# Fitting a nanobody to a peptidyl-prolyl cis-trans isomerase

How does a binder grip a surface where glutamates sit among greasy side chains and exposed backbone? Covering nonpolar atoms is rewarding, but any charged or polar group pulled out of water needs a new partner. That is the problem posed by this site on a eukaryotic peptidyl-prolyl cis-trans isomerase.

Target: MGDQLPPGWVKNISKSTGKEYYFNTETQESRWTVPTEEEARSARSNQTSQVRASHILAKHRDSRRPSSWRQENITRSKDEALAIIEGYRKQIENGDATFEQIASKYSDCSSAHKGGDLGFFGRGQMQKAFEDVAFGMTTGEISEPFFTESGCHIVLRTG

Starting nanobody: QVQLVESGGGLVQAGDSLRLSCAASGRTDSVKQYAWFRQAPGKEREFVAAINLVEGLTYYADSVRGRFTISKDNAKNTVNLRMNSLKSEDTAIYYCAAARRVVFRIDRMLEGMDYWGQGTQVTVSS

In silico complex, binder last:
């Protein structure tokens, strides 16, 4: 394989130092060290500057703020929050309810008022675990359940 | 049961556009998702595009994003695939499919389909 460099990367010579450096022809990034395959994949996935997503949140007693518009003091366990979110996923899968309907009625996030919609956001604007899920999805997909400090989520990538 | 009949295939030149249609009949009120797949000779059937009727959202394979558009015509009960900027690698038999449940992930789309059409041939010459 003629690929000591990941796709999109070429080797150049600095005019001022005479040192070899690496240039990405797609992102225009320059660096002094050879990129790894993992670093190159990360850079390509980060080319999307903004995404739009909706989510449904079930908080639990160990959530960062265990209260919501639905319940002043949330007492359910982490396992119970997961089971709740799994139930929501099944309802959506079966066509019994839309993501928006479930979010509006049952999400522990204030975004429930907008059917779970968080609008567009970039990296650095949400909790890291949430950000990574949303940016790693294709538009239209619904995530597996996952946890953040806020609780258990599912995400619908809308943009 | 749901019956799916594709039409609109044919021979075109690279760069041309083509519109495929999938006529759905029978118990179509049970369908939650429609999809298009394609199969080139000697290759596995691959996902092209889908429309989720519950959420109103569309999905596309990376190879066709920006060039192909899936839509549903409720009056005619057809699912359409408009294919722009066709390339020789788009040559394949195109299949319409339908599912009684929403399939959340693209990599599970093939196994989640309950009904299939017989396919229509699209050939793109250079």
């Amino acid at each position: 394989m003629g690929d000591q460099l990941p796709p999109g990367w070429v080797k150049n010579i600095s005019k001022s130092t005479g040192k070899e450096y690496y240039f990405n022809t797609e992102t225009q990034e320059s660096r002094w060290t050879v990129p790894t395959e993992e670093e190159a994949r990360s850079a390509r996935s980060n080319q999307t500057s903004q995404v739009r997503a909706s989510h449904i949140l079930a908080k639990h007693r160990d959530s960062r703020r265990p209260s919501s518009w639905r319940q002043e003091n949330i007492t359910r366990s982490k396992d119970e929050a997961l089971a709740i979110i799994e139930g929501y996923r099944k309802q959506i899968e079966n066509g019994d309810a839309t993501f928006e309907q479930i979010a509006s009625k049952y999400s522990d996030c204030s975004s429930a008022h907008k059917g779970g919609d968080l609008g567009f956001f970039g990296r650095g604007q949400m909790q890291k675990a949430f950000e990574d899920v949303a940016f790693g999805m294709t538009t239209g997909e619904i995530s597996e359940p996952f946890f953040t400090e806020s609780g258990c989520h599912i995400v619908l990538r809308t943009g | 049961q749901v019956q799916l009949v594709e039409s609109g295939g044919g021979l075109v030149q690279a760069g041309d556009s083509l519109r495929l249609s999938c006529a759905a009949s029978g118990r179509t009120d049970s369908v939650k998702q429609y999809a298009w797949f394609r199969q080139a000779p000697g290759k596995e059937r691959e996902f092209v595009a889908a429309i989720n009727l519950v959420e109103g959202l569309t999905y596309y394979a990376d190879s066709v994003r920006g060039r192909f558009t899936i839509s549903k015509d409720n009056a005619k009960n057809t699912v359409n695939l408009r294919m722009n900027s066709l390339k020789s690698e788009d040559t394949a038999i195109y299949y319409c499919a339908a599912a009684r449940r929403v399939v959340f992930r693209i990599d599970r789309m093939l196994e989640g389909m309950d009904y299939w059409g017989q396919g229509t041939q699209v050939t793109v010459s250079s």

Every structure and every change in binding here is a computer prediction, with nothing measured. Numbering runs sequentially along each chain, without an antibody scheme. Each round makes swaps in the nanobody and is compared with the working design, the best so far.

## CDR3 and the target's helix

Q: What happens when p.Tyr59Gln, p.Arg101Glu, p.Val102Met and p.Phe104Ser come together?

A: The binder's Tyr59 hydrogen-bonds to target Gly140, its Arg101 and Val102 engage target Glu93, and its Phe104 covers target Arg89, Ile92, Glu93 and Ile142. The variant scores far below the start, with no reliable binding mode. Lost nonpolar surface and a reversed charge are plausible causes, but no single swap can be blamed.

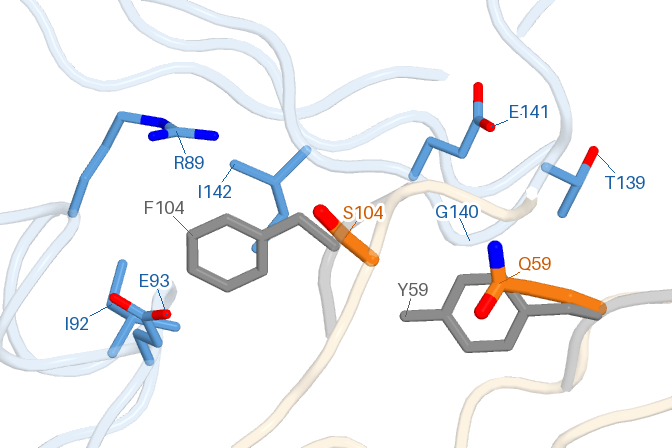
Swaps p.Phe104Ser and p.Tyr59Gln on the earlier pose, with old side chains gray, new ones orange and target residues, including Glu93, Gly140 and Ile142, blue. Here and below, any dashes link polar atoms that lie close in one sampled model; a bond that most other predictions lack is treated as absent in the text.

Q: What about p.Phe104Leu alone?

A: This replaces the ring lying on target Arg89, Ile92, Glu93 and Ile142. Predicted affinity rises, and the variant becomes the working design. Leucine gives up Ile92 but gains a backbone-to-backbone hydrogen bond with target Ile142, although CDR2 loses some packing. The smaller hydrophobe probably lets the main chains draw closer.

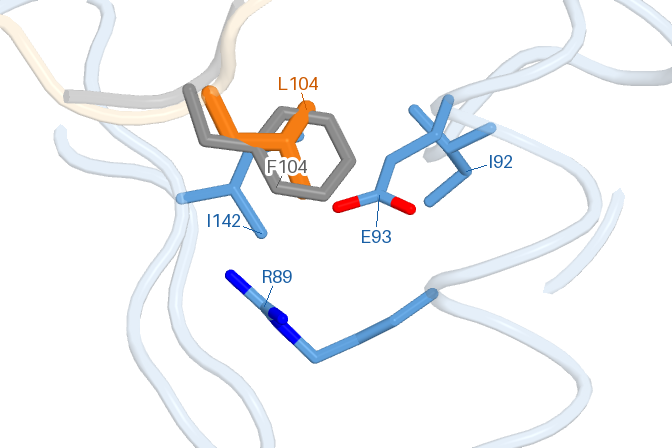
Swap p.Phe104Leu beside target Arg89, Ile92, Glu93 and Ile142.

Q: How does p.Arg101Lys fare?

A: The binder's arginine forms a salt bridge with target Glu93 but also lies near positively charged target Lys90. The variant ranks about level and is set aside. The pose shifts, and lysine only grazes target Glu93 and Asn94, suggesting that the bridge contributes little overall.

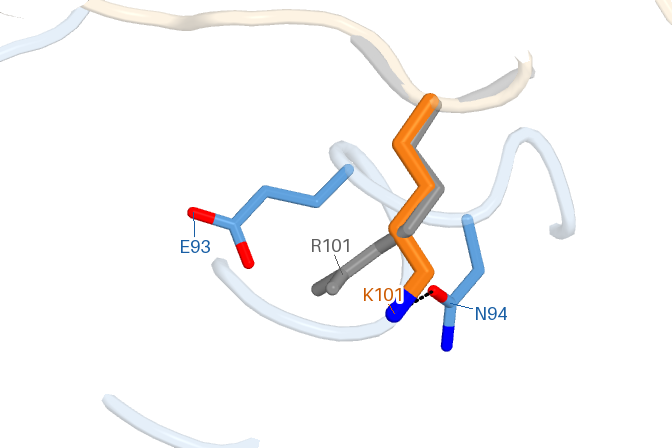
Swap p.Arg101Lys near target Glu93 and Asn94, with the old binder overlaid on the new pose.

Q: What do p.Glu55Asp, p.Leu57Val, p.Leu104Gln and p.Arg105Gly do jointly?

A: In that order, the original residues hydrogen-bond to target Phe99, rest on target Gly140 and Leu156, cover target Arg89, Glu93 and Ile142, and pair with target Glu144. The calculation strongly disfavors the set and cannot place it with confidence. Both loops change, so the cause is unresolved.

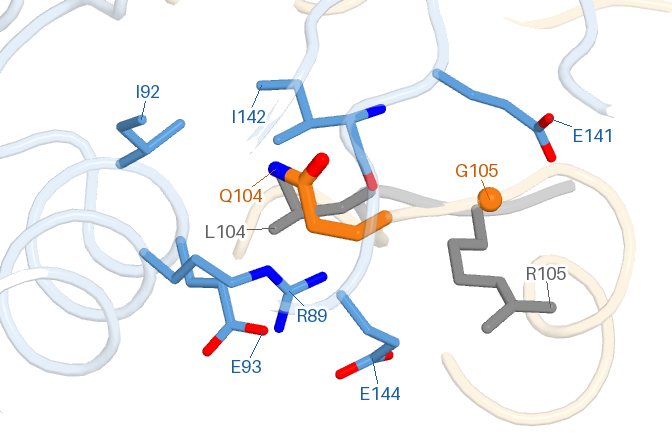
Swaps p.Leu104Gln and p.Arg105Gly on the earlier pose, near target Arg89, Glu93, Ile142 and Glu144.

Q: And p.Leu104Gln by itself?

A: The binder's leucine sits against target Arg89, Glu93 and Ile142. Glutamine ranks far worse, with no dependable pose. The two are similar in size, so polarity is the likely problem: an amide is costly to bury against isoleucine and the carbon stems of charged residues.

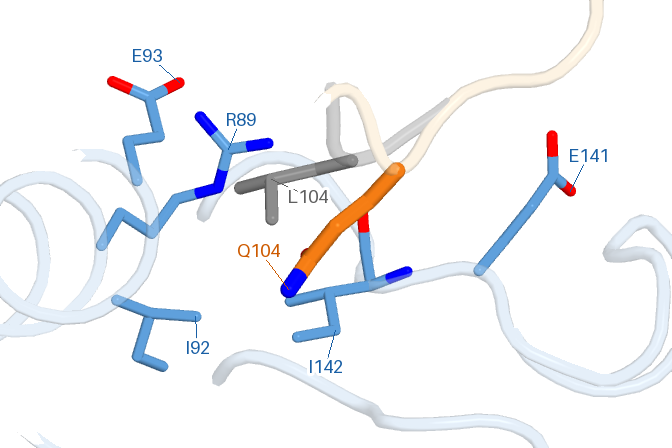
Swap p.Leu104Gln on the earlier pose, among target Arg89, Ile92, Glu93 and Ile142.

Q: What does p.Val102Lys do?

A: The binder's valine nestles against target Glu93, and their backbones share a hydrogen bond. Predicted affinity falls sharply, and no convincing complex emerges. Despite the nearby acid, a long charged chain probably suits this close approach less than a compact hydrophobe does.

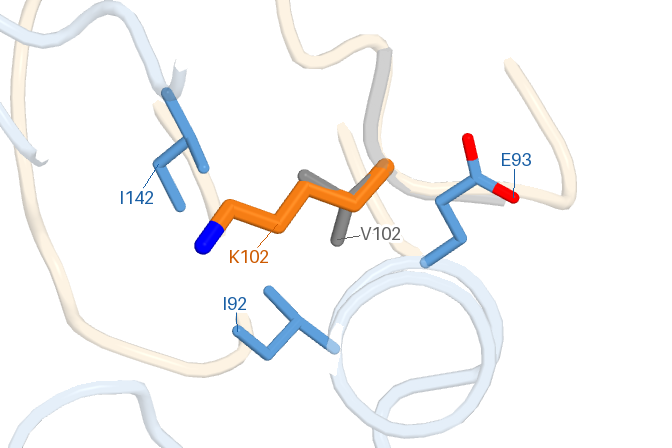
Swap p.Val102Lys on the earlier pose, beside target Ile92, Glu93 and Ile142.

Q: How does p.Arg101Phe compare?

A: This removes the arginine near target Lys90 and Glu93. The variant underperforms badly in silico, leaving the pose uncertain. Lysine was tolerated without the salt bridge, so the likelier trouble is a rigid, uncharged ring in polar surroundings.

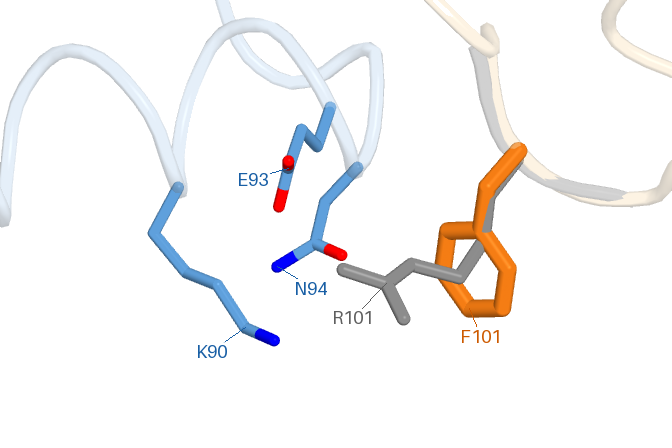
Swap p.Arg101Phe on the earlier pose, near target Lys90, Glu93 and Asn94.

## CDR2 and the target's acidic loop

Q: What follows from p.Glu55Gln?

A: The binder's glutamate touches target Thr98 and hydrogen-bonds to the backbone of target Phe99. Glutamine scores above it and joins the working design. It keeps both interactions and adds packing against Phe99, while binder Arg101 loses its salt bridge. A neutral amide may be easier to tuck in here, especially near target Glu100.

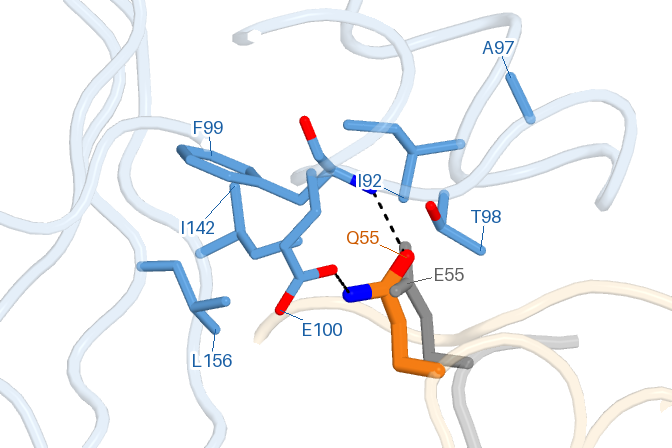
Swap p.Glu55Gln with target Thr98, Phe99 and Glu100.

Q: Next door, what about p.Val54Leu?

A: The binder's valine leans on target Gly95. Leucine ranks worse and is dropped. It keeps that contact and also reaches target Thr98, so the contacts do not explain the decline.

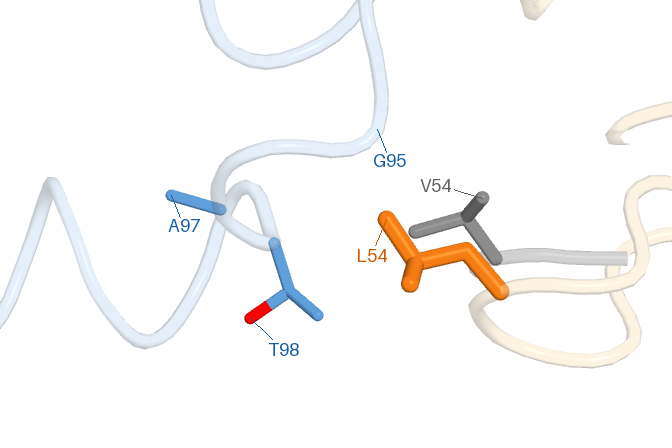
Swap p.Val54Leu beside target Gly95, Ala97 and Thr98.

Q: What is the effect of p.Arg108Glu?

A: This CDR3 arginine has no consistent partner on the target. Predicted affinity is essentially unchanged, and the working design stays. The glutamate lies near like-charged target Glu144, and binder Arg105 loses its bridge to target Glu141 while binder Arg101 regains one to target Glu93. These effects may cancel.

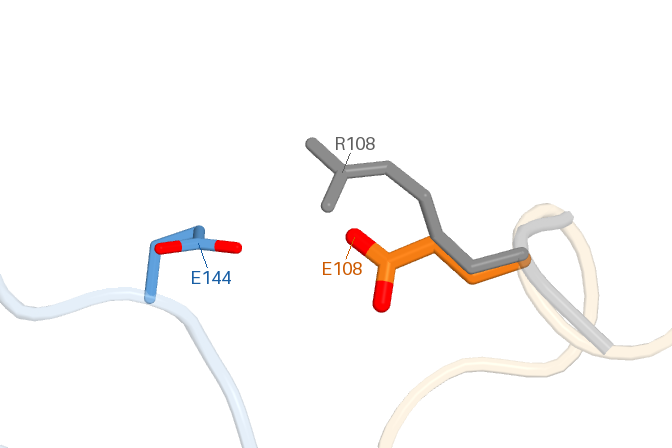
Swap p.Arg108Glu near target Glu144.

Q: How does p.Leu57Pro turn out?

A: The binder's leucine lies against target Leu156. Proline is heavily disfavored by the calculation. It makes no lasting contact, binder Tyr59 loses its hydrogen bond to target Gly140, and binder Asp107 ends up near like-charged target Glu141. Proline probably both removes a hydrophobic contact and distorts CDR2.

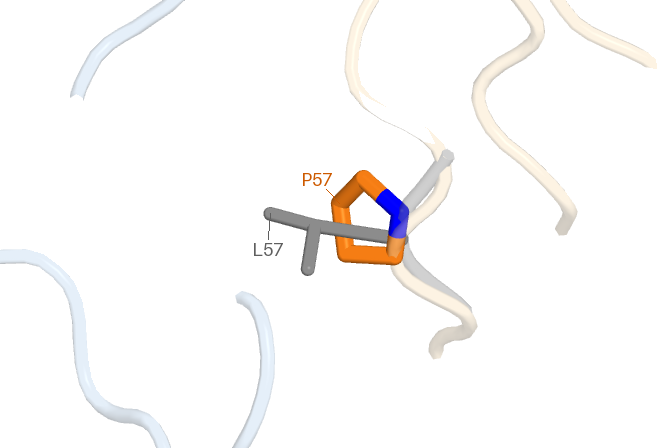
Swap p.Leu57Pro, with the old binder overlaid on the new pose and no target residue close enough to draw.

Q: Where does p.Gln55Asn land?

A: The binder's glutamine contacts target Thr98 and Phe99, hydrogen-bonding to the latter's backbone. Asparagine scores far below it and yields no trustworthy pose. It offers the same amide on a chain one carbon shorter, so reach appears to matter.

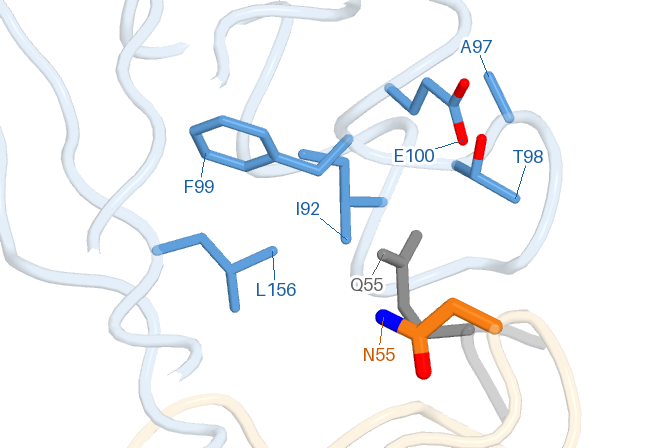
Swap p.Gln55Asn on the earlier pose, near target Thr98, Phe99 and Glu100.

Q: What comes of p.Arg105Trp?

A: In the working design, this arginine forms a salt bridge with target Glu141. Predicted affinity falls steeply. Tryptophan spreads over target Arg41, Met137, Glu141, Ile142 and Ser143 and hydrogen-bonds to the Ile142 backbone. Broader contact apparently cannot replace a positive charge beside this acidic loop.

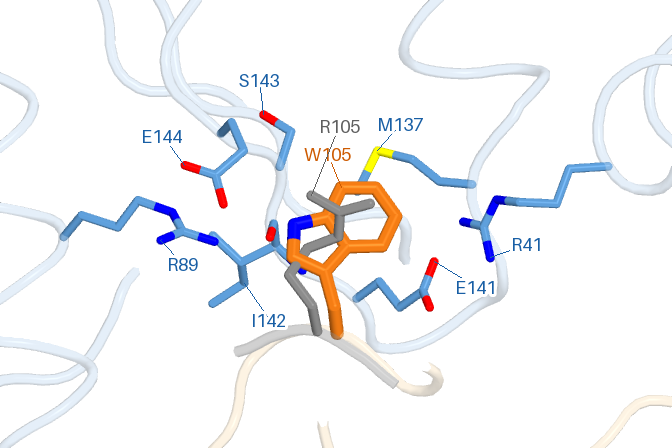
Swap p.Arg105Trp near target Arg41, Met137, Glu141 and Ile142, with the old binder overlaid on the new pose.

## Along CDR3

Q: How does p.Val102Arg perform?

A: The binder's valine still meets target Glu93 through packing and a backbone hydrogen bond. Arginine ranks far worse, and the model finds no credible placement. As with lysine, length and charge seem ill suited to this spot.

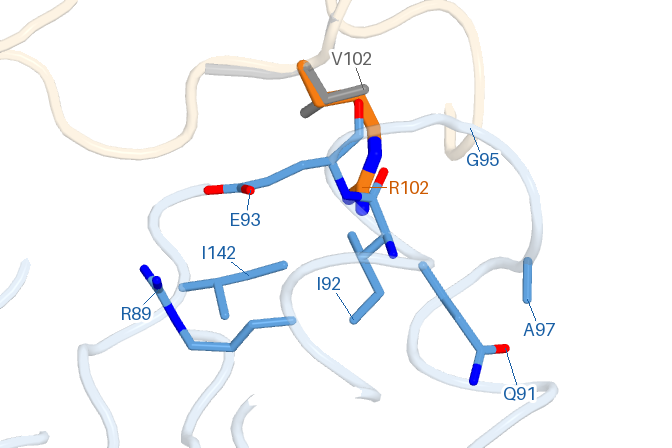
Swap p.Val102Arg on the earlier pose, near target Arg89, Ile92, Glu93 and Ile142.

Q: What changes with p.Asp107Pro?

A: The binder's aspartate only brushes target Glu141. Proline outperforms it in silico and is carried forward. Its own contact stays marginal, but binder Leu57 now meets target Gly140, binder Arg101 hydrogen-bonds to target Asn94, and binder Arg105 reaches target Met137. Removing an acid near Glu141, stiffening the loop, or both could be responsible.

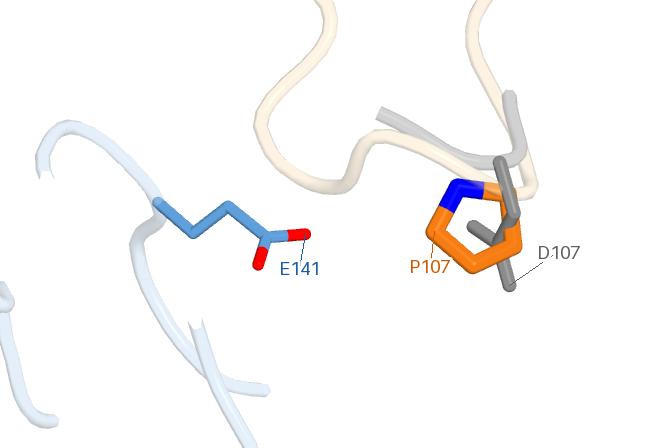
Swap p.Asp107Pro beside target Glu141.

Q: What about p.Gln33Met, p.Arg101Lys, p.Val102Ile and p.Glu111Ser together?

A: Binder Gln33 and Glu111 make no regular target contact. Binder Arg101 currently interacts with target Glu93 and Asn94 near target Lys90, and binder Val102 holds Glu93. The calculation favors the combination, which becomes the working design. Isoleucine keeps valine's interactions, lysine makes only glancing contact, and methionine and serine stay clear of the target. Binder Gln55 loses its hydrogen bond to target Phe99. The contacts offer no clear explanation, and no single swap can take the credit.

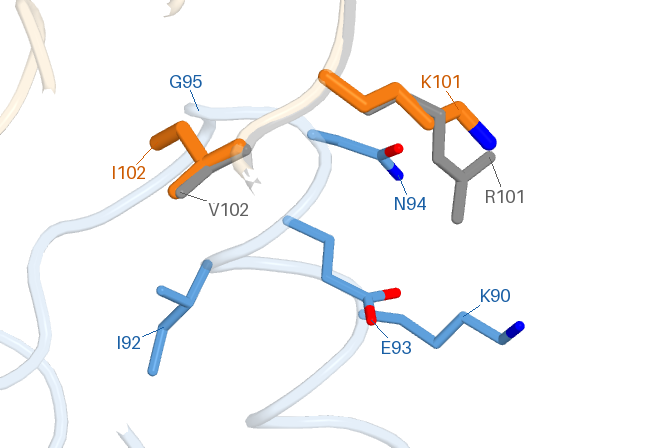
Swaps p.Arg101Lys and p.Val102Ile near target Lys90, Glu93 and Asn94.

## The interface as a whole

That variant is the best overall, ranking far above the start with a confidently predicted interface. It carries p.Gln33Met, p.Glu55Gln, p.Arg101Lys, p.Val102Ile, p.Phe104Leu, p.Asp107Pro and p.Glu111Ser.

Final nanobody: QVQLVESGGGLVQAGDSLRLSCAASGRTDSVKMYAWFRQAPGKEREFVAAINLVQGLTYYADSVRGRFTISKDNAKNTVNLRMNSLKSEDTAIYYCAAARKIVLRIPRMLSGMDYWGQGTQVTVSS

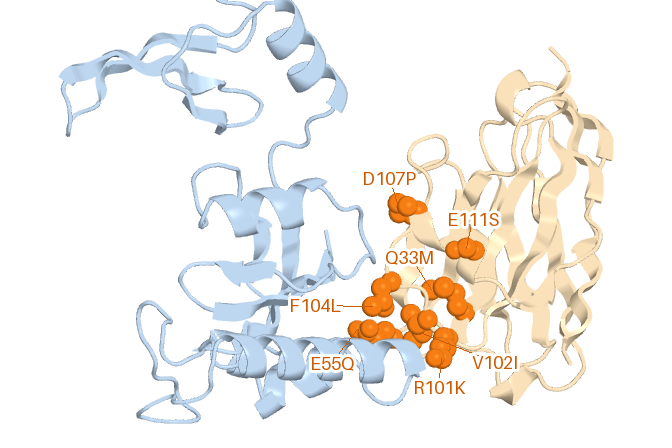
The final complex, with the target pale blue, the binder pale orange and side chains that differ from the start as orange spheres.

The predictions favor a CDR3 held by backbone hydrogen bonds, from binder positions 102, 104 and 106 to target Glu93, Ile142 and Glu141 respectively. They favor a compact, branched hydrophobe at 102, leucine at 104, and arginine at 105 to pair with target Glu141 and Glu144. Proline is preferred to aspartate at 107, while 101 accepts arginine or lysine.

In CDR2, the favored arrangement has Val54 on target Gly95, neutral Gln55 reaching target Thr98, Leu57 against target Leu156, and Tyr59 hydrogen-bonded to the backbone of target Gly140.

The calculations argue against long cations at binder position 102, a polar side chain at 104, and phenylalanine at 101 or tryptophan at 105. They also advise against enlarging 54 to leucine, shortening 55, or putting proline at 57. On this surface, predicted binding seems to depend more on matching length and charge than on adding contacts.